Designing a nanobody against a Trm112 family protein

The target is a Trm112 family protein with this sequence: MNSELLEIICCPETKQELLLAERDVVRKINRSIRDGAIKNRGGETVKERIDGGLIRKDGTVLYPIRKDIPILLIDESIKL

The starting binder is a nanobody, numbered sequentially along its chain: QVQLQESGGGLVQAGGSLRLSCAASGSISSDNPMGWYRQAPGKEREFVATIRRFDITNYADSVKGRFTISRDNAKNTVYLQMNSLKPEDTAVYYCAVPKWSDSPYDYENAYWGQGTQVTVSS

Here is the predicted structure of the unmutated complex.
């Protein structure tokens, strides 16, 4: 994820700034995905691991990153 | 039902430290966010810090770098370590289990503790 893109993108729901998730947070999320313990905000169990995440500045929502592509869809986001 | 009990408040000189604790009982899990809010005399209650799933934390700008929130899930207890205290940190500090929302600044949360007084003298 390049830094120039981070300067341009924002939360599609609230327009808040997005911050790159730390590696240990990504690891914890992937552990929970493996265990089938995460539902996205669309109500679906998340089955695919993430390569990273973008956390809304208020800390309440994460948007997945997969293969360097941010998935900026409210229904795909994870409640924190 | 969730019941919250704060402790650890007191009188401290500026530059000092305090550690607040909030024990939660009832129907609560490590997936529930927990937070600290404060209210100074004559002011509205304001957000201080939250801890959420995967230990993701958020802080008010006024306390970043000085306050640290943490959680012991085995004890259902959240802590607020307050360092480099200033007189403007004087307030009643409330523990809360916030209703899920798009903002940690939503202090109309479902459950509140009774509060613990923190007084920072100059």
């Amino acid at each position: 994820m390049n830094s120039e893109l981070l300067e341009i993108i924002c939360c599609p729901e609230t327009k808040q700034e997005l911050l790159l998730a730390e590696r240990d947070v990504v690891r914890k999320i992937n552990r929970s995905i493996r265990d089938g313990a995460i539902k996205n905000r669309g109500g679906e169990t998340v089955k695919e691991r993430i390569d990273g995440g973008l956390i809304r500045k208020d800390g309440t929502v994460l948007y997945p990153i997969r293969k360097d592509i941010p998935i900026l869809l409210i229904d795909e986001s994870i409640k924190l | 039902q969730v019941q919250l009990q704060e402790s650890g408040g007191g009188l401290v000189q500026a530059g000092g430290s305090l550690r607040l604790s909030c024990a939660a009982s009832g129907s609560i899990s490590s997936d529930n966010p927990m937070g600290w809010y404060r209210q100074a005399p004559g002011k509205e209650r304001e957000f201080v810090a939250t801890i959420r799933r995967f230990d993701i934390t958020n802080y008010a700008d006024s306390v970043k770098g000085r306050f640290t929130i943490s959680r012991d899930n085995a004890k259902n207890t959240v802590y607020l370590q307050m360092n480099s205290l200033k007189p403007e940190d004087t307030a009643v500090y409330y523990c809360a289990v916030p209703k899920w929302s798009d903002s940690p600044y939503d202090y109309e949360n479902a459950y509140w503790g009774q509060g613990t007084q923190v007084t920072v003298s100059s």

All structures and effects on binding described here come from computation, not from experiment.

Do the mutations Arg53Thr and Phe54Tyr damage the interface between this binder and the target? Yes, predicted binding suffers badly. Both positions lie in the binder's CDR2 loop. In the starting design, Arg53 hydrogen bonds to the backbone of the target's Lys79 and rests against Leu80, while Phe54 nestles among the target's Lys28, Ile29, Ser32 and Leu80. Threonine has far less reach than arginine, and tyrosine brings a polar hydroxyl to a largely greasy patch. Either could matter, but the mutant cannot be placed reliably on the target, so its contacts are unknown.

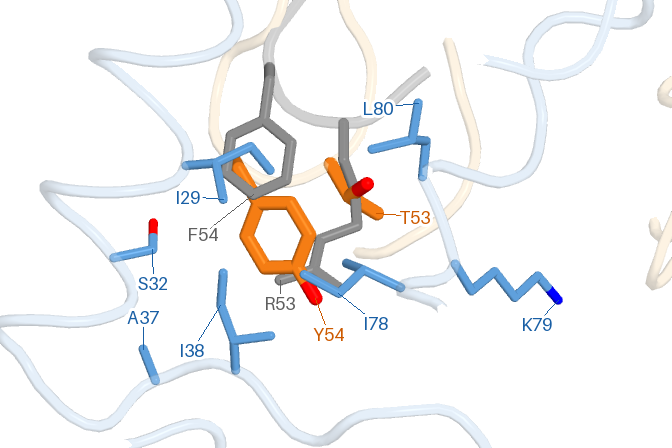
Phe54Tyr and Arg53Thr near the target's Ile29, Ser32, Lys79 and Leu80, with old side chains in gray, new ones in orange and target residues in blue. Dashes in these pictures mark polar contacts in a single prediction; a bond that most other predictions lack is treated as absent in the text.

Would the binder bind better or worse after Asp55Trp and Asn58Arg? Worse, the prediction says. Asp55 in CDR2 forms a salt bridge with the target's Lys28, and Asn58 hydrogen bonds to the backbone of the target's Lys57 and Asp58. Tryptophan cannot supply the negative charge, and arginine is much longer than the amide it replaces. No dependable model of this complex emerges, so these are only possible causes. The starting design remains the current lead.

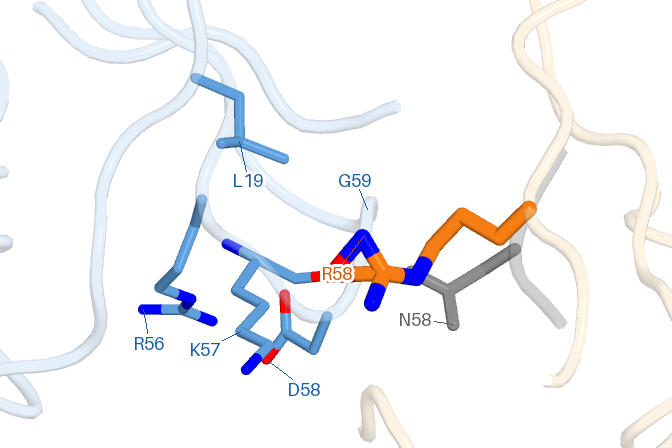
Asn58Arg beside the target's Arg56, Lys57, Asp58 and Gly59.

Would Asn58Lys and Asp102Glu leave the binder holding the target any differently from the current lead? No, predicted binding is essentially the same. Lys58 keeps the hydrogen bond to the backbone of the target's Lys57 and still leans on the target's Asp58, though it no longer bonds to it. In CDR3, Glu102 loses the salt bridge that aspartate makes with the target's Arg56 and stays near the like charge of Glu13. The binder's Phe54 also slips off Ser32. These lost contacts seem to matter little, and the mutations are not kept.

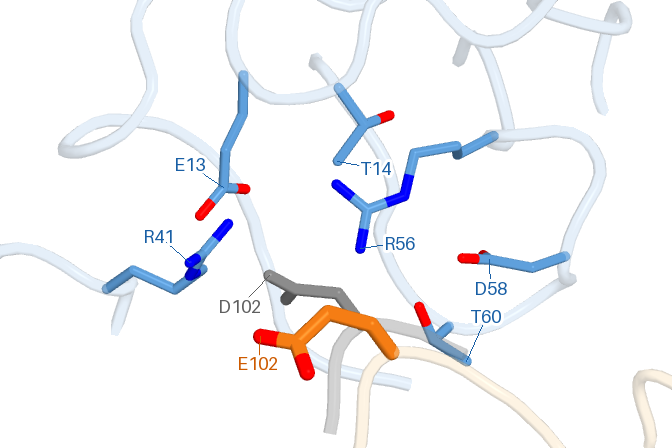
Asp102Glu with the target's Glu13, Arg41, Arg56 and Asp58.

Compare the Phe54Asp, Asp102His mutant with the current lead: which binds the target more tightly? The current lead is predicted to, by a wide margin. Aspartate puts a small, charged group where the binder's phenyl ring covers the target's Ile29 and Leu80, and burying a charge against such side chains is usually costly. Histidine also removes the acid that pairs with the target's Arg56. The mutant's position on the target is uncertain, so this explanation rests on the old contacts alone.

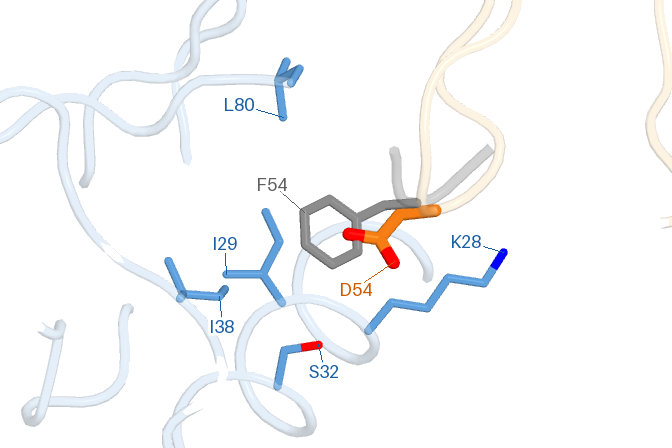
Phe54Asp, with the mutant laid onto the earlier design's pose, near the target's Lys28, Ile29, Ile38 and Leu80.

Is the interface harmed by Ile56Tyr and Asn58Gln? No, the pair likely benefits binding. The binder's Ile56 sits against the target's Val25, Ile55 and Leu80, and tyrosine keeps those neighbours while extending to Gly59. Gln58 retains the hydrogen bond to the backbone of the target's Lys57 but lets go of Asp58, and the binder's Phe54 loses touch with Ser32. Fuller coverage of the hydrophobic surface by the ring is a plausible source of the gain, although neither mutation is tested alone. This mutant becomes the current lead.

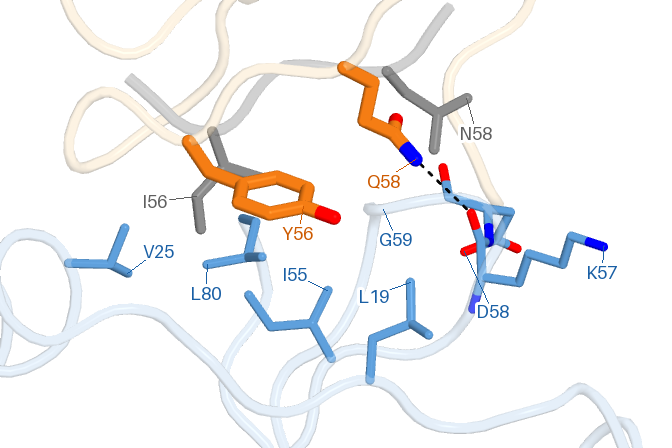
Ile56Tyr and Asn58Gln with the target's Val25, Ile55, Lys57, Gly59 and Leu80.

Does binding get better or worse with Phe54Tyr and Tyr56Val? Worse, according to the model. Tyr54 keeps the contacts that phenylalanine now makes with the target's Lys28, Ile29, Ile38 and Leu80, and adds Ser32. Val56 still meets Val25, Ile55 and Leu80 but falls short of Gly59, which the binder's Gln58 touches instead. With so much preserved, the cost may lie in valine filling less space, in the added hydroxyl at position 54, or in both.

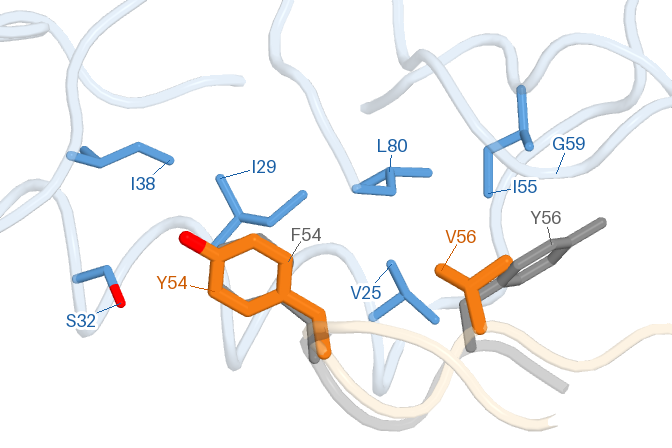
Phe54Tyr and Tyr56Val with the target's Val25, Ile29, Ser32, Ile55 and Leu80.

Would Phe54Gln and Asp55Tyr change how well the binder holds the target? Yes, it is expected to bind far more weakly. Glutamine offers a flexible, polar side chain to the hydrophobic patch that Phe54 covers, and tyrosine cannot replace the salt bridge from Asp55 to the target's Lys28. Both old residues press on that lysine, so losing them together may loosen this edge of the interface. The modelling gives no trustworthy arrangement in which to check the idea.

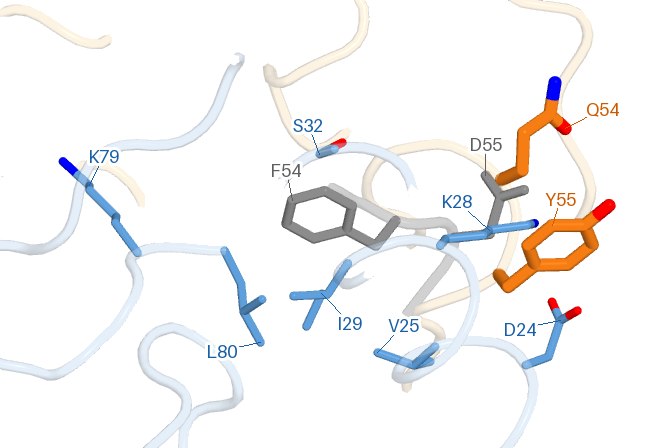
Phe54Gln and Asp55Tyr, with the mutant laid onto the earlier design's pose, near the target's Val25, Lys28, Ile29 and Leu80.

Which binds more tightly, the Arg53Tyr, Phe54Leu mutant or the current lead? The prediction strongly favors the current lead. Tyr53 still lies against the target's Leu80 but lacks arginine's hydrogen bond to the Lys79 backbone. Leu54 touches Lys28 and Ile29 and makes a backbone hydrogen bond to Lys28, yet no longer reaches Ile38 or Leu80. The binder shifts on the target, bringing its Arg52 against Thr60 and breaking the salt bridge from its Asp55. Hydrophobic character alone appears insufficient here, and the shape and reach of the original pair probably count too.

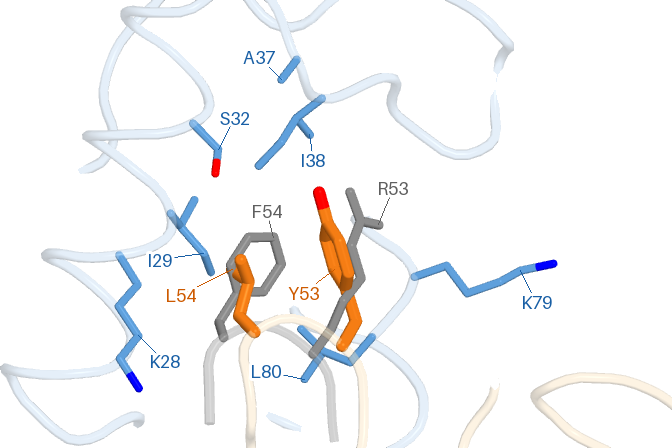
Phe54Leu and Arg53Tyr with the target's Lys28, Ile29, Ile38, Lys79 and Leu80.

Do Pro98Ser and Ser101Asp in CDR3 damage the interface? No, computed binding improves. Position 98 has no lasting contact with the target as either residue, and neither does Ser101. Asp101, however, forms a salt bridge and a backbone hydrogen bond with the target's Lys79. Pairing an acid with this lysine is the most visible explanation, though removing the proline may also help by freeing the loop. Both mutations pass into the current lead.

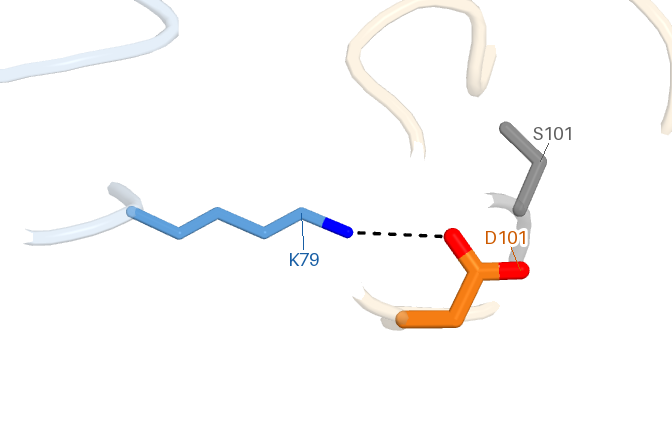
Ser101Asp beside the target's Lys79, with the old binder laid onto the new pose.

Would the binder fare better or worse with Arg52Tyr, Phe54Met, Asp55Gly and Ser103Arg? Much worse, as modelled. In the current lead, Arg52 rests on the target's Gly59, Phe54 covers the hydrophobic patch, Asp55 pairs with Lys28, and Ser103 makes a backbone hydrogen bond to Lys79. The mutant gives up the ring at 54 and the acid at 55, and may bring a positive charge close to Lys79. It finds no convincing position on the target, and no single mutation can be blamed.

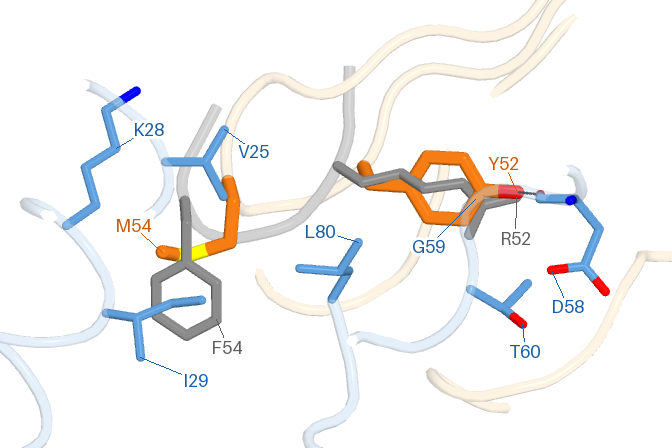
Phe54Met and Arg52Tyr with the target's Lys28, Ile29, Gly59, Thr60 and Leu80.

Do Ile28Val and Asp102Tyr make any difference to binding? Yes, they are predicted to weaken it. The binder's position 28, in CDR1, has no persistent target contact before or after, and the same is now true of position 102. The visible change is next door, where Asp101 loses its backbone hydrogen bond to the target's Lys79 and packs against that residue instead. An indirect effect on the CDR3 loop is possible, but the contacts do not settle the cause.

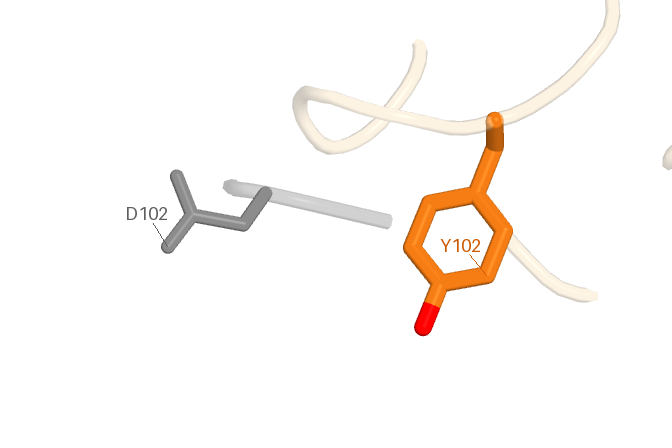
Asp102Tyr, with the old binder laid onto the new pose and no target residue close enough to be drawn.

Set the Arg53Ser, Asp55Leu, Ser103Arg, Pro104Tyr mutant beside the current lead: which binds more tightly? The current lead, with a large predicted advantage. Serine is probably too short to reproduce the hold of Arg53 on the target's Lys79 and Leu80, and leucine has no charge to offer Lys28. In CDR3, Ser103 bonds to Lys79 through the backbone, while Pro104 has no regular target contact at this stage, so bulky replacements might disturb the loop. The mutant's placement is too doubtful to separate these effects.

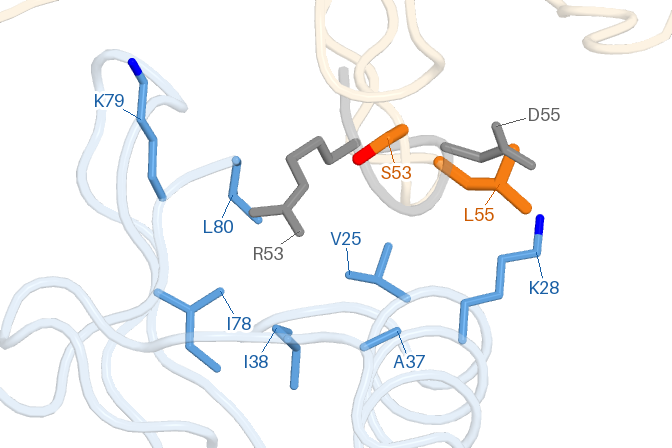
Arg53Ser and Asp55Leu, with the mutant laid onto the earlier design's pose, near the target's Lys28, Lys79 and Leu80.

Does the interface suffer with Phe54Tyr, Asp101Glu, Ser103Pro and Pro104Val? Yes, binding likely suffers a great deal. Tyr54 touches the same target residues as phenylalanine, so the visible losses are in CDR3. Glu101 keeps the negative charge but neither of aspartate's bonds to the target's Lys79. Pro103 trades serine's backbone hydrogen bond to Lys79 for contact with Thr60, Val104 makes no steady contact, and the binder's Trp100 leaves Lys79 too. The loop's release of that lysine may explain much of the decline.

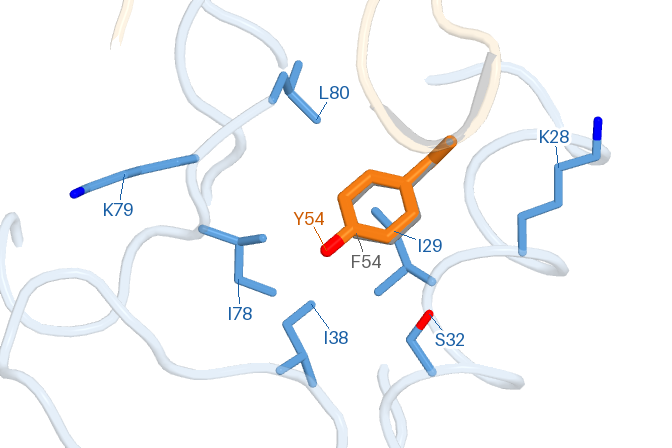
Phe54Tyr among the target's Lys28, Ile29, Ile38 and Leu80.

Would binding be better or worse after Tyr56Trp and Gln58Asp? Far worse, by prediction. Trp56 still meets the target's Val25, Ile55 and Gly59 but loses Leu80, so the larger ring does not give wider coverage. The binder's new Asp58 drops the hydrogen bond to the Lys57 backbone. Unlike asparagine, glutamine or lysine, its side chain cannot donate a hydrogen bond, and the target's own Asp58 may repel it. A new bond from the binder's Arg52 to the Gly59 backbone evidently does not compensate.

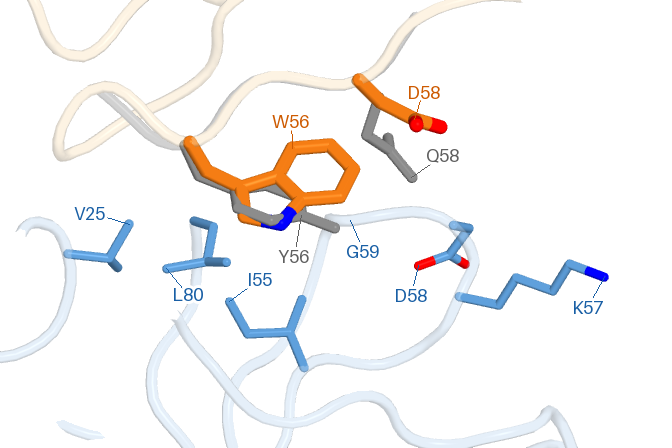
Tyr56Trp and Gln58Asp with the target's Val25, Ile55, Lys57, Asp58 and Leu80.

Would Ile28Val and Asp101Pro leave binding any different from that of the current lead? Yes, it is computed to be weaker. The binder's Val28 again makes no stable contact. Pro101 gives up both the salt bridge and the backbone hydrogen bond to the target's Lys79 and only grazes Leu80. The binder's Asp102 takes over the salt bridge, while Trp100 comes away from Lys79. In this setting the rearranged loop seems to hold less well, although Ile28Val may contribute.

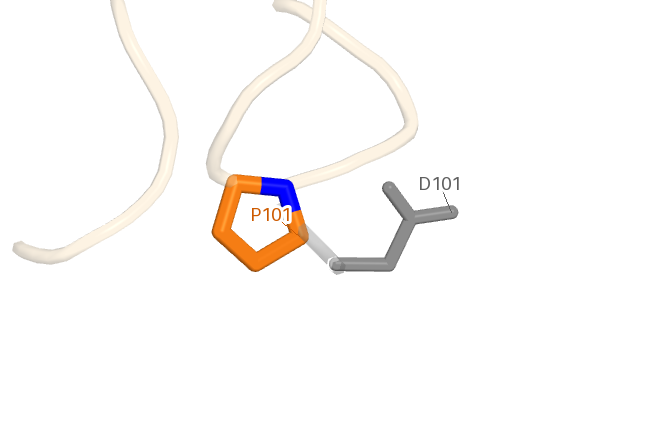
Asp101Pro, with the old binder laid onto the new pose and no target residue near enough to be drawn.

Compare the Asp101Pro, Asp102Tyr, Tyr105Phe, Tyr107Glu mutant with the current lead: which binds more tightly? The mutant is predicted to, and it becomes the current lead. Pro101 loses aspartate's bonds to the target's Lys79, and Trp100 loses that contact too, but Tyr102 now lies against Lys79 and Leu80. The binder's Pro104 settles on Thr60 and its Arg52 bonds to the Gly59 backbone, while positions 105 and 107 remain without steady contacts. Asp101Pro and Asp102Tyr each appeared in a poorer mutant alongside Ile28Val. Together, the proline may shape the loop so that the ring reaches the target, though the other two mutations could also play a part.

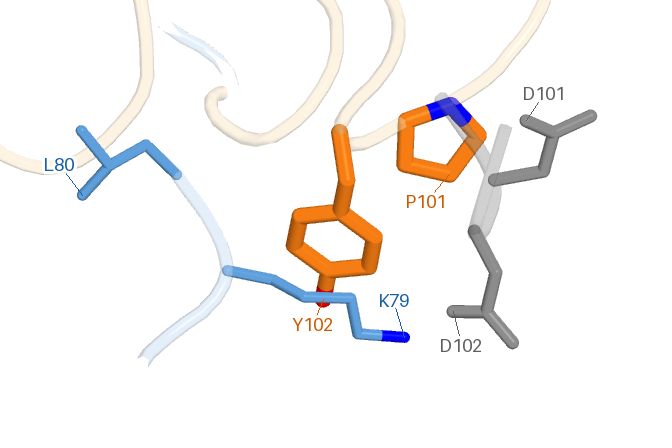
Asp102Tyr and Asp101Pro near the target's Lys79 and Leu80, with the old binder laid onto the new pose.

This last mutant is the best design overall, with a confidently modelled interface and far better predicted binding than the start. It carries Ile56Tyr, Asn58Gln, Pro98Ser, Ser101Pro, Asp102Tyr, Tyr105Phe and Tyr107Glu, and its sequence is: QVQLQESGGGLVQAGGSLRLSCAASGSISSDNPMGWYRQAPGKEREFVATIRRFDYTQYADSVKGRFTISRDNAKNTVYLQMNSLKPEDTAVYYCAVSKWPYSPFDEENAYWGQGTQVTVSS

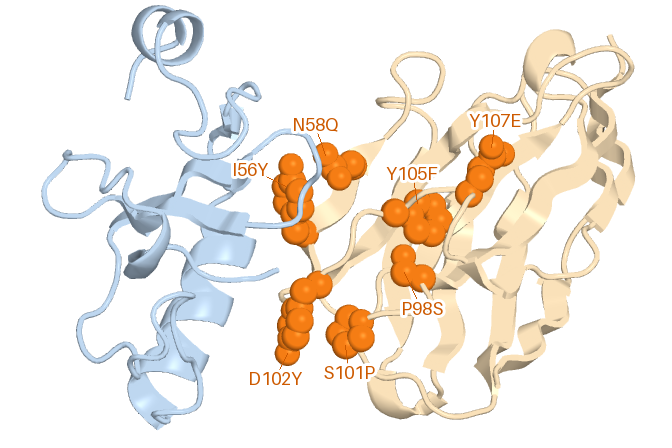
The whole final complex, with the target in pale blue, the binder in pale orange and side chains that differ from the start as orange spheres.

The predictions favor a binder whose CDR2 carries most of the interface. They favor phenylalanine at 54 against the target's Lys28, Ile29, Ile38 and Leu80, an acid at 55 to pair with Lys28, and tyrosine at 56 over Val25 and Ile55. The target's exposed backbone suits hydrogen bond donors: the binder's Arg52 for Gly59 and Leu80, Arg53 for Lys79, and Gln58 for Lys57. In CDR3 they favor a hold on the target's Lys79, either through Asp101 or, in the best design, through Tyr102 following Pro101, with Pro104 against Thr60.

They argue against replacing the binder's Arg53, Phe54 or Asp55, against valine or tryptophan at 56, against an acid at 58, and against loop changes that abandon the target's Lys79. Every mutant combines several mutations, so these preferences for single positions remain inferences.